Q: The target is NADH-quinone oxidoreductase subunit C, from bacteria.

Target sequence: MKPEEIYEVLTKQFSENVLNFDTELAGDPSIHVTPSAIADVCQYLAETDSLAFDSLMCLSGLDLNANDEEFAVVYHIHSMRHRHSVVIKALIPKTNPHLPSVSHIWKTADWHEREAYDLYGIFFEGHNDLRRILLPDDWEGYPLRKDYKEPEFYRGMRVPY

Starting minibinder: DDDDDDVEKLEKRIEEDDKIIQQKLKEVAESDDDDDAENLIQYLEGLKMKLYFQLMNVGNNEKMEEVLKRFILKVVFIIHRLYQEKRRRRSR

Here is the predicted structure of the unmutated complex.
């Protein structure tokens, strides 16, 4: 099933919560979904036999340009059974970046979501153990945000010439 | 001493993987084809998944845990830069 056909199925099933189908020239096609519906949409994609999306391949946070007030959360999912893929996207506010966890759908979402929390500060509601996975627990800030300051690069730098 | 050998073996393997990554980054930079960047992202996502599997099985070896976390973080930053480069090409 092609991404456009999946978009039509999701629009029929979720109506107003499927916002558009983004086919911009230089990017992957993506289905834009309201944040509050992300878990229900992902559950439907996983459980519906003709879709059977059984694999979360990656979960990415995108900090858009400095003028944007939103993060994009982008899900690349795959069906091993049907050999098809789709990209789901949600936009969330940077001031309170949160959306439902999908860790009950795909086990690998456990560490995918912890990685996004660690590096972007995105909170995944309902995740059983949401804590940093790569950076030390006492690390300040979220290094993949565009407004992140990197002062410790100066502190950790040796300058022997 | 045997624990130090395990860490050295891991570090050596990471150096070899990093060489491959740097070579692939050069090839993508010289390519006009967006599929080359996408293929590298898929390669890196696969490598990241394998590294997370190793991290979850490291046990009590704190030094290997730290080495794995640092390399995963590097891979994540490279993936992030590749996605940003794709976005810039779209918004030109």
């Amino acid at each position: 099933m092609k991404p456009e056909e999946i978009y039509e199925v999701l629009t029929k099933q979720f109506s107003e919560n499927v916002l558009n189908f983004d086919t911009e020239l230089a990017g992957d096609p993506s289905i834009h979904v309201t944040p509050s519906a992300i878990a229900d949409v992902c559950q439907y994609l996983a459980e519906t036999d003709s879709l059977a999306f059984d694999s979360l391949m990656c979960l990415s946070g995108l900090d858009l340009n400095a003028n944007d007030e939103e993060f994009a959360v982008v899900y690349h999912i795959h069906s091993m059974r049907h050999r098809h893929s789709v990209v789901i996207k949600a936009l969330i506010p940077k001031t309170n970046p949160h959306l439902p966890s999908v860790s009950h759908i795909w086990k690998t979402a456990d560490w995918h979501e912890r990685e996004a929390y660690d590096l972007y500060g995105i909170f995944f509601e309902g995740h059983n153990d949401l804590r940093r996975i790569l950076l030390p627990d006492d690390w300040e800030g979220y290094p993949l945000r565009k407004d992140y300051k990197e002062p410790e690069f100066y502190r950790g730098m040796r300058v022997p010439y | 001493d045997d624990d130090d050998d395990d860490v050295e073996k891991l570090e050596k393997r990471i150096e070899e993987d990093d060489k491959i990554i740097q070579q692939k980054l050069k090839e993508v930079a010289e390519s006009d084809d967006d599929d080359d960047a996408e293929n590298l992202i898929q390669y890196l996502e696969g490598l990241k998944m394998k590294l997370y599997f190793q991290l979850m099985n490291v046990g009590n070896n704190e030094k290997m845990e730290e080495v794995l976390k640092r390399f995963i973080l590097k891979v994540v930053f490279i993936i992030h830069r590749l996605y940003q480069e794709k976005r810039r090409r779209r918004s030109r």

A: Every structure here, and every gain, loss or lack of change, is estimated by computation rather than measured.

Q: The first step is Q42Y+R90K. Binder Q42 has no stable contact, and R90 rests on target A26. What happens?

A: The pair is predicted to be neutral, so the starting design remains the template. Y42 hydrogen-bonds to target D28 and K90 still rests on A26, with no net benefit.

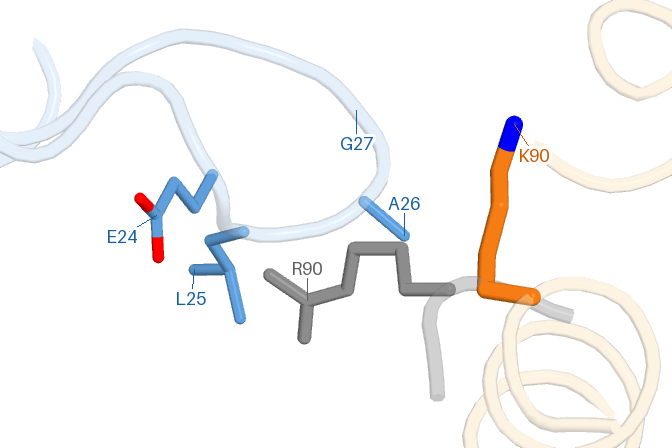
R90K near target E24, L25 and A26, with the old side chain gray, the new one orange and the target's residues blue. Dashes in these pictures mark polar contacts in a single prediction; the discussion ignores those that don't recur across predictions.

Q: And Q42Y+H80N? Binder H80 hydrogen-bonds to target Y120 and lies against L144.

A: Computed binding holds level, and the template stays. N80 preserves both contacts, so a small amide apparently can replace the ring. Y42 finds no lasting partner here.

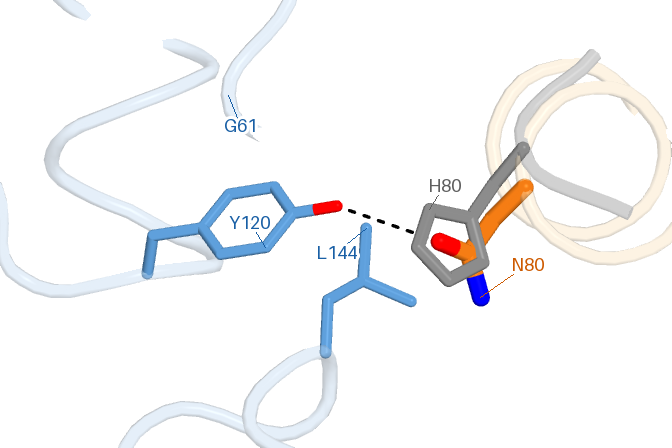
H80N beside target Y120 and L144.

Q: What about K48G+L55M+H80A+R90K? Besides H80 and R90, this changes K48, salt-bridged to target E115, and L55, which grazes target I133.

A: It is a far poorer predicted binder, with no reliable docking. Losing the salt bridge and the Y120 hydrogen bond may matter, as may glycine's tendency to loosen a helix.

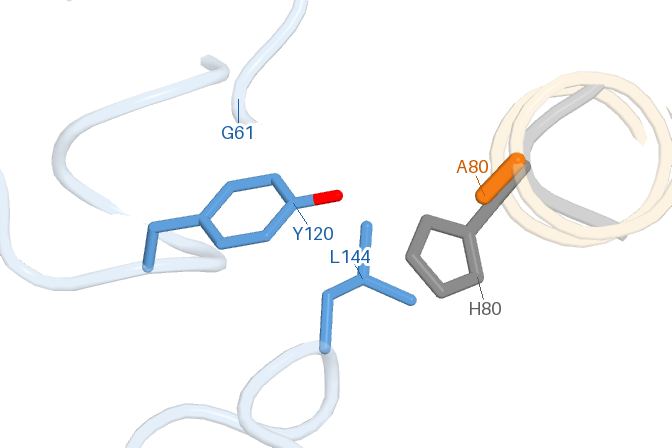
H80A overlaid on the template's pose, near target Y120 and L144.

Q: Next is D1S+E45M+M49L+Q84H. Binder D1 makes no contact, E45 touches target C58, M49 meets W111, and Q84 brushes K146.

A: Computed binding goes up, and this becomes the template. M45 lies against target C58 and H76, L49 against M57 and T108, and H84 against D63 and L64. Binder F53 also gains target T108 and W111. Methionine plausibly suits this largely nonpolar patch better than a charged glutamate, though no edit is isolated.

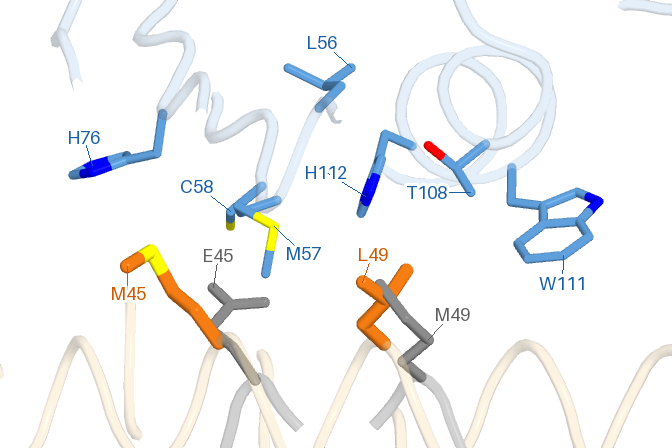
M49L and E45M among target M57, C58, H76 and T108.

Q: How does E38R+Y83Q fare? Binder E38 sits near the like charge of target D28, while Y83 touches target L62 and hydrogen-bonds to H76.

A: It is a better predicted binder, and both edits join the template. R38 forms a salt bridge with D28, and Q83 hydrogen-bonds to target S60 while keeping L62. Turning repulsion into attraction probably helps, but Q83 may contribute too.

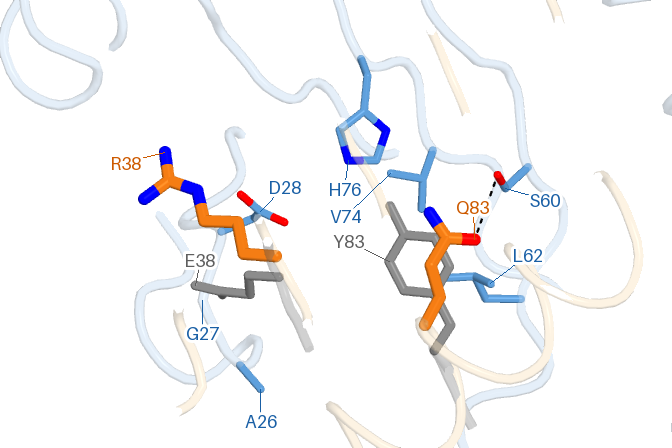
Y83Q and E38R with target D28, S60, L62 and H76.

Q: Consider K48L+K74Q+E85A+R90E. Binder K48 pairs with target E115, R90 now touches L25 and A26, and K74 and E85 lack steady partners.

A: This is predicted to be strongly deleterious, and its placement is uncertain. Leucine cannot balance E115's charge, and E90 would bring an acid toward an already acidic target loop. Either could be responsible.

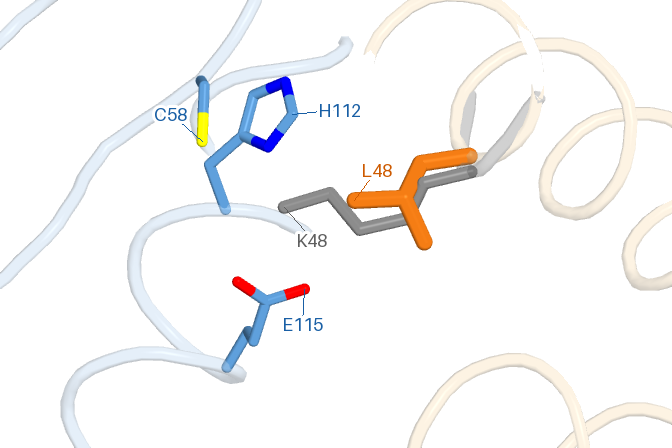
K48L overlaid on the template's pose, near target H112 and E115.

Q: Then R70M+V76R+E85M+R90A? Binder R70 skims target M157, V76 sits against E115 and L119, E85 is free, and R90 meets L25 and A26.

A: Computed binding goes down. R76 gains a salt bridge to target E115 and hydrogen bonds to Y120 and the G61 backbone, but leaves L119, while A90 keeps only L25. The new bonds may not repay the cost of burying a bulky, charged group.

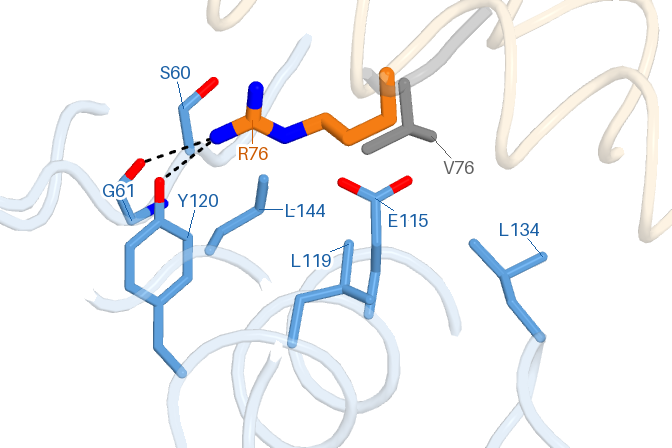
V76R among target G61, E115, L119 and Y120.

Q: What of M45L+F53M+K74F+R81Y? Binder M45 covers target C58 and H76, F53 covers T108 and W111, K74 is free, and R81 hydrogen-bonds to target Y161's backbone.

A: Computed binding goes down sharply, leaving no trustworthy pose. Branched leucine may fit worse than flexible methionine, and the aromatic contact with W111 is removed, but the cause is unresolved.

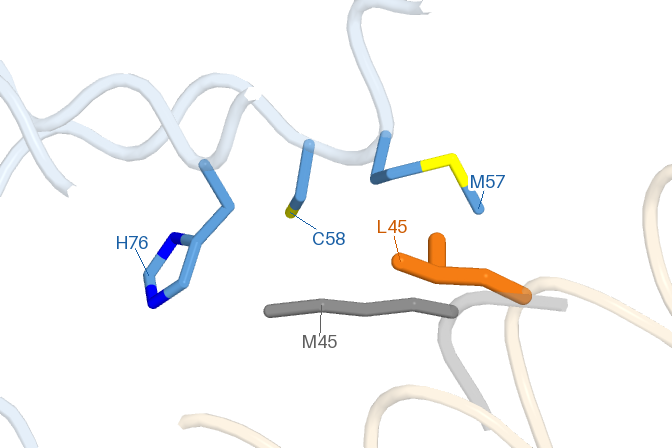
M45L overlaid on the template's pose, by target M57, C58 and H76.

Q: And F77D+K86A? Binder F77 contacts target P143, L144 and V159, and K86 touches A26 and hydrogen-bonds to its backbone.

A: The result is a much poorer predicted binder. The pose shifts, and neither new residue holds a contact. Aspartate is probably ill suited to F77's hydrophobic patch, although the lost hydrogen bond could also count.

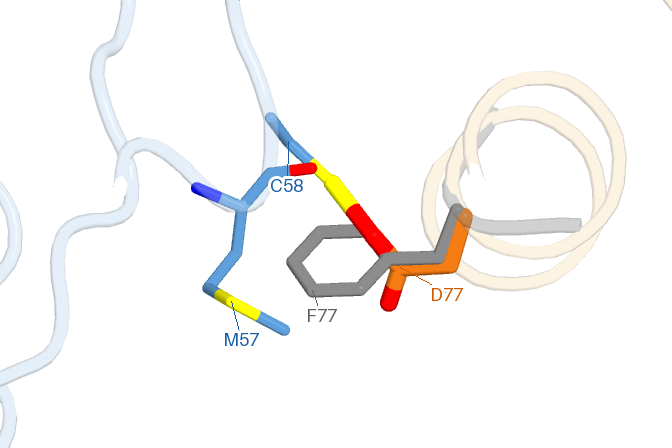
F77D with the old binder laid onto the new pose, and target M57 and C58 drawn.

Q: What does M45V+L73I do? Binder M45 touches target C58 and H76, and L73 touches L119 and L134.

A: It is predicted to be deleterious. V45 touches target M57 and C58 but misses H76, I73 loses L119, and binder F53 loses T108 and W111. Side chains branched close to the backbone seem to lack the reach needed here.

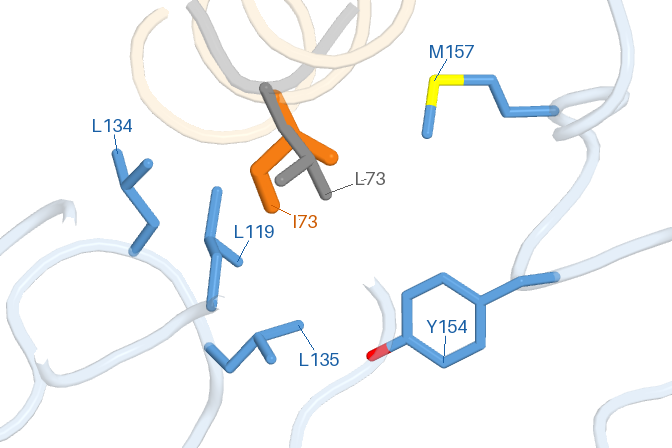
L73I near target L119 and L134.

Q: Take K48L+F77V+R81V+R90F. These binder positions engage, respectively, target E115, the P143 patch, Y161's backbone, and L25 with A26.

A: Computed binding goes down steeply, with no dependable arrangement. Every variant lacking K48 has fared this way, which suggests its salt bridge matters, though each carries other edits.

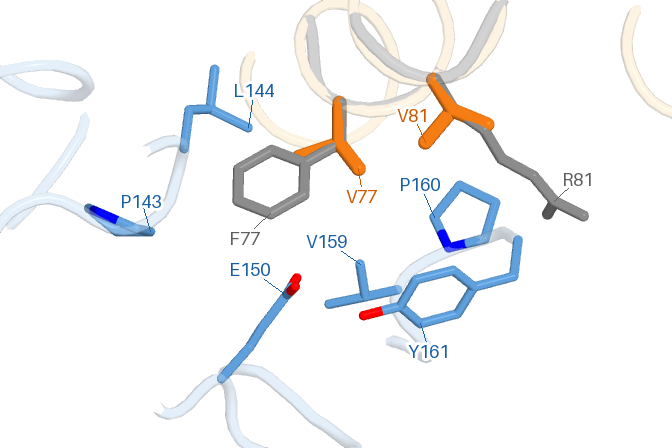
F77V and R81V overlaid on the template's pose, near target P143, L144 and Y161.

Q: How about F77H+R87W? Binder F77 lies on target P143, L144 and V159, and R87 on L62 and L64.

A: The effect is predicted to be neutral, and the template is unchanged. H77 retains only L144, while W87 touches target L25 and L64. A ring against L144 may suffice, or tryptophan may offset a loss.

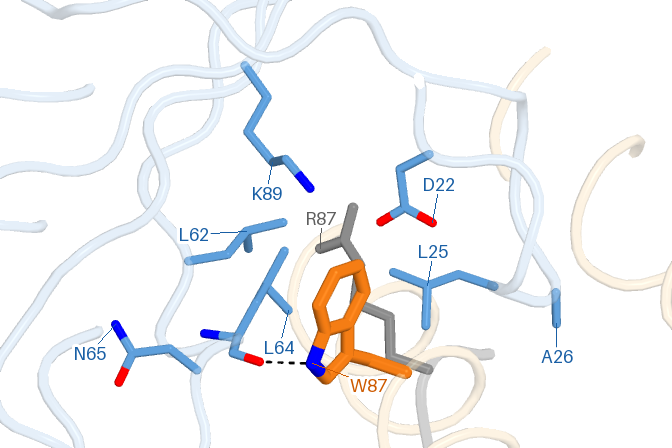
R87W beside target L25, L62 and L64.

Q: Now Y52I+M56W+R70M+F77R. Binder Y52 contacts target W111, E115, I133 and L134, hydrogen-bonding to E115, and M56 touches W111 and I133. R70 grazes M157, and F77 fills the P143 patch.

A: This is a far poorer predicted binder. I52 and W56 keep only W111, R77 scarcely reaches the patch, and binder R38 loses its salt bridge. Thinner hydrophobic packing at several sites is a likely cause.

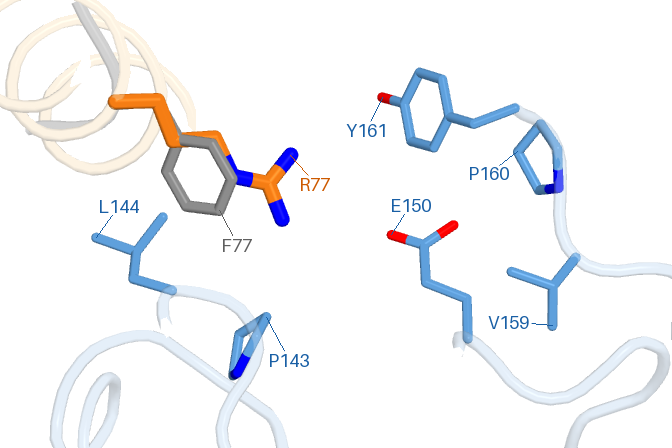
F77R near target P143, L144, E150 and Y161.

Q: What follows from E66Y+R81P+K86Y+R87L? Binder E66 is free, R81 and K86 hydrogen-bond to the target backbone at Y161 and A26, and R87 touches L62 and L64.

A: Computed binding goes down. L87 keeps both leucine contacts and Y86 meets target G27, but both hydrogen bonds disappear. Proline may also distort the binder's helix.

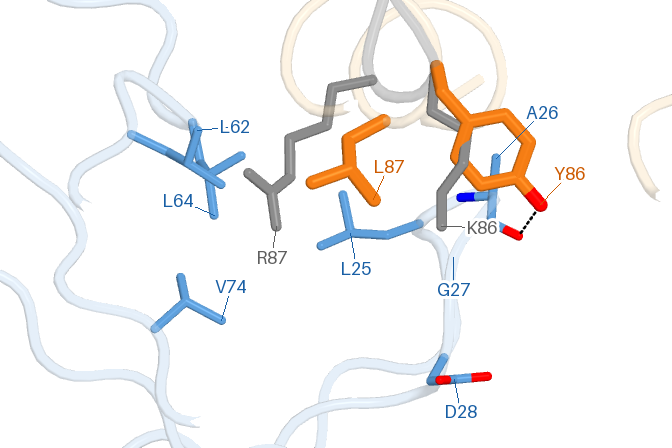
R87L and K86Y near target A26, G27, L62 and L64.

Q: And Y52Q+H80V? Binder Y52 hydrogen-bonds to target E115 amid W111, I133 and L134, and H80 hydrogen-bonds to Y120 beside L144.

A: The pair is predicted to be highly deleterious, and no convincing complex emerges. Glutamine lacks tyrosine's broad ring and valine's side chain cannot hydrogen-bond, so either loss could explain it.

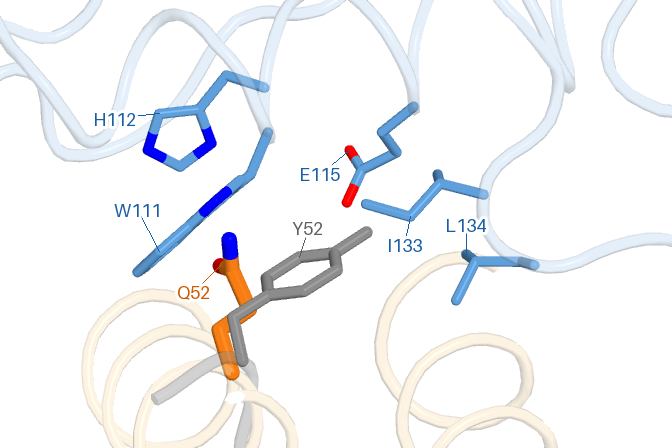
Y52Q overlaid on the template's pose, among target W111, E115, I133 and L134.

Q: What about L49I+K69E+H80Y+R90Q? Binder L49 touches target M57 and T108, K69 touches L134, H80 meets Y120 and L144, and R90 meets L25 and A26.

A: Computed binding goes down a long way, and the docking is unreliable. Tyrosine may be too large for position 80, but the other edits cannot be excluded.

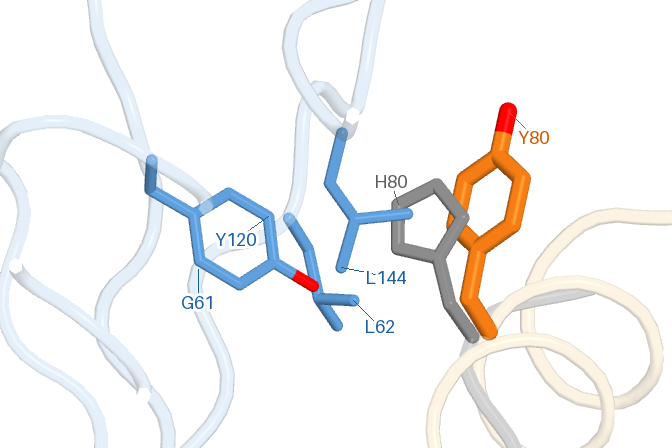
H80Y overlaid on the template's pose, by target Y120 and L144.

Q: Next, Q42Y+H80N+K86Q+R87D. Binder Q42 has no partner, H80 hydrogen-bonds to target Y120, K86 holds A26, and R87 lies on L62 and L64.

A: It is a better predicted binder and becomes the template. Y42 hydrogen-bonds to target D28 and nestles against M57 and H76. N80 keeps the Y120 bond, Q86 only skims A26, D87 touches L64, and binder R90 gains a salt bridge to target D22. Since Q42Y+H80N was neutral on the starting design, the gain probably depends on the other two edits or on those adopted since.

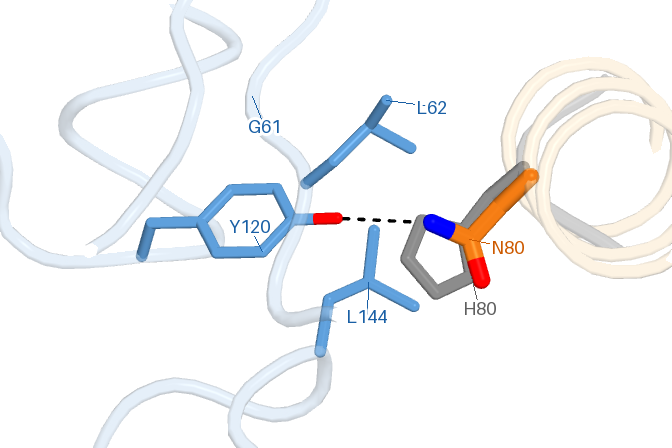
H80N with target L62, Y120 and L144.

Q: And V76A+R90K? Binder V76 sits against target E115 and L119, while R90 pairs with D22 and touches E24 and L25.

A: Computed binding goes down. A76 hardly reaches its neighbors, and K90 keeps E24 and L25 but loses the salt bridge. R90K was tolerated before that bridge existed, so it may cost more now, or alanine may simply leave a gap.

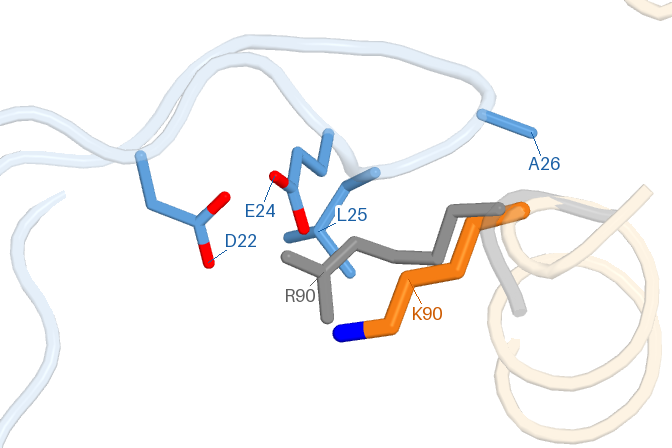
R90K near target D22, E24 and L25.

Q: Which design is best overall?

A: The template from step 17, a far better predicted binder than the start, with a confidently modelled interface. It carries D1S+E38R+Q42Y+E45M+M49L+H80N+Y83Q+Q84H+K86Q+R87D.

Final sequence: SDDDDDVEKLEKRIEEDDKIIQQKLKEVAESDDDDDARNLIYYLMGLKLKLYFQLMNVGNNEKMEEVLKRFILKVVFIINRLQHEQDRRRSR

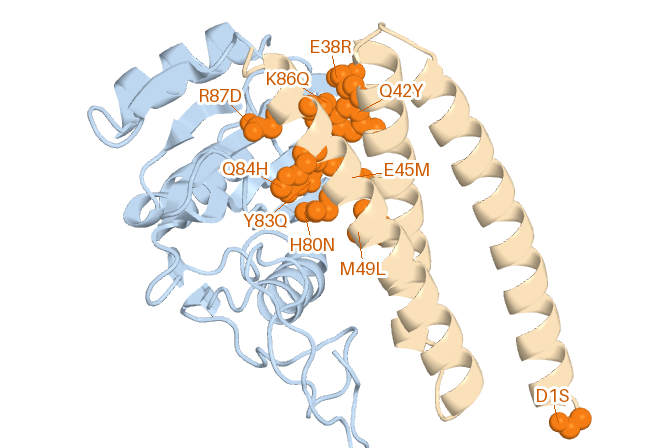
The final complex, target pale blue and binder pale orange, with side chains that differ from the start as orange spheres.

Q: What does this target want from a binder?

A: The predictions favor two helices presenting a hydrophobic core, though most evidence comes from combined edits. Binder M45, L49, F53 and M56 cover the target around M57, C58, T108 and W111. Y52 offers both a ring and a hydrogen bond to target E115, while I72, L73 and V76 fit against target L119 and L134. Position 77 favors a ring against target L144, and position 80 a modest polar group, histidine or asparagine, bonding to Y120.

They also favor positive binder residues facing the target's acids: R38 at D28, K48 at E115 and R90 at D22. Binder Y42 and Q83 add hydrogen bonds to target D28 and S60.

The predictions argue against removing K48 or Y52, shortening M45 or V76, placing charges at 76 or 77, putting nonpolar or bulky residues at 80, and introducing glycine or proline within the helices.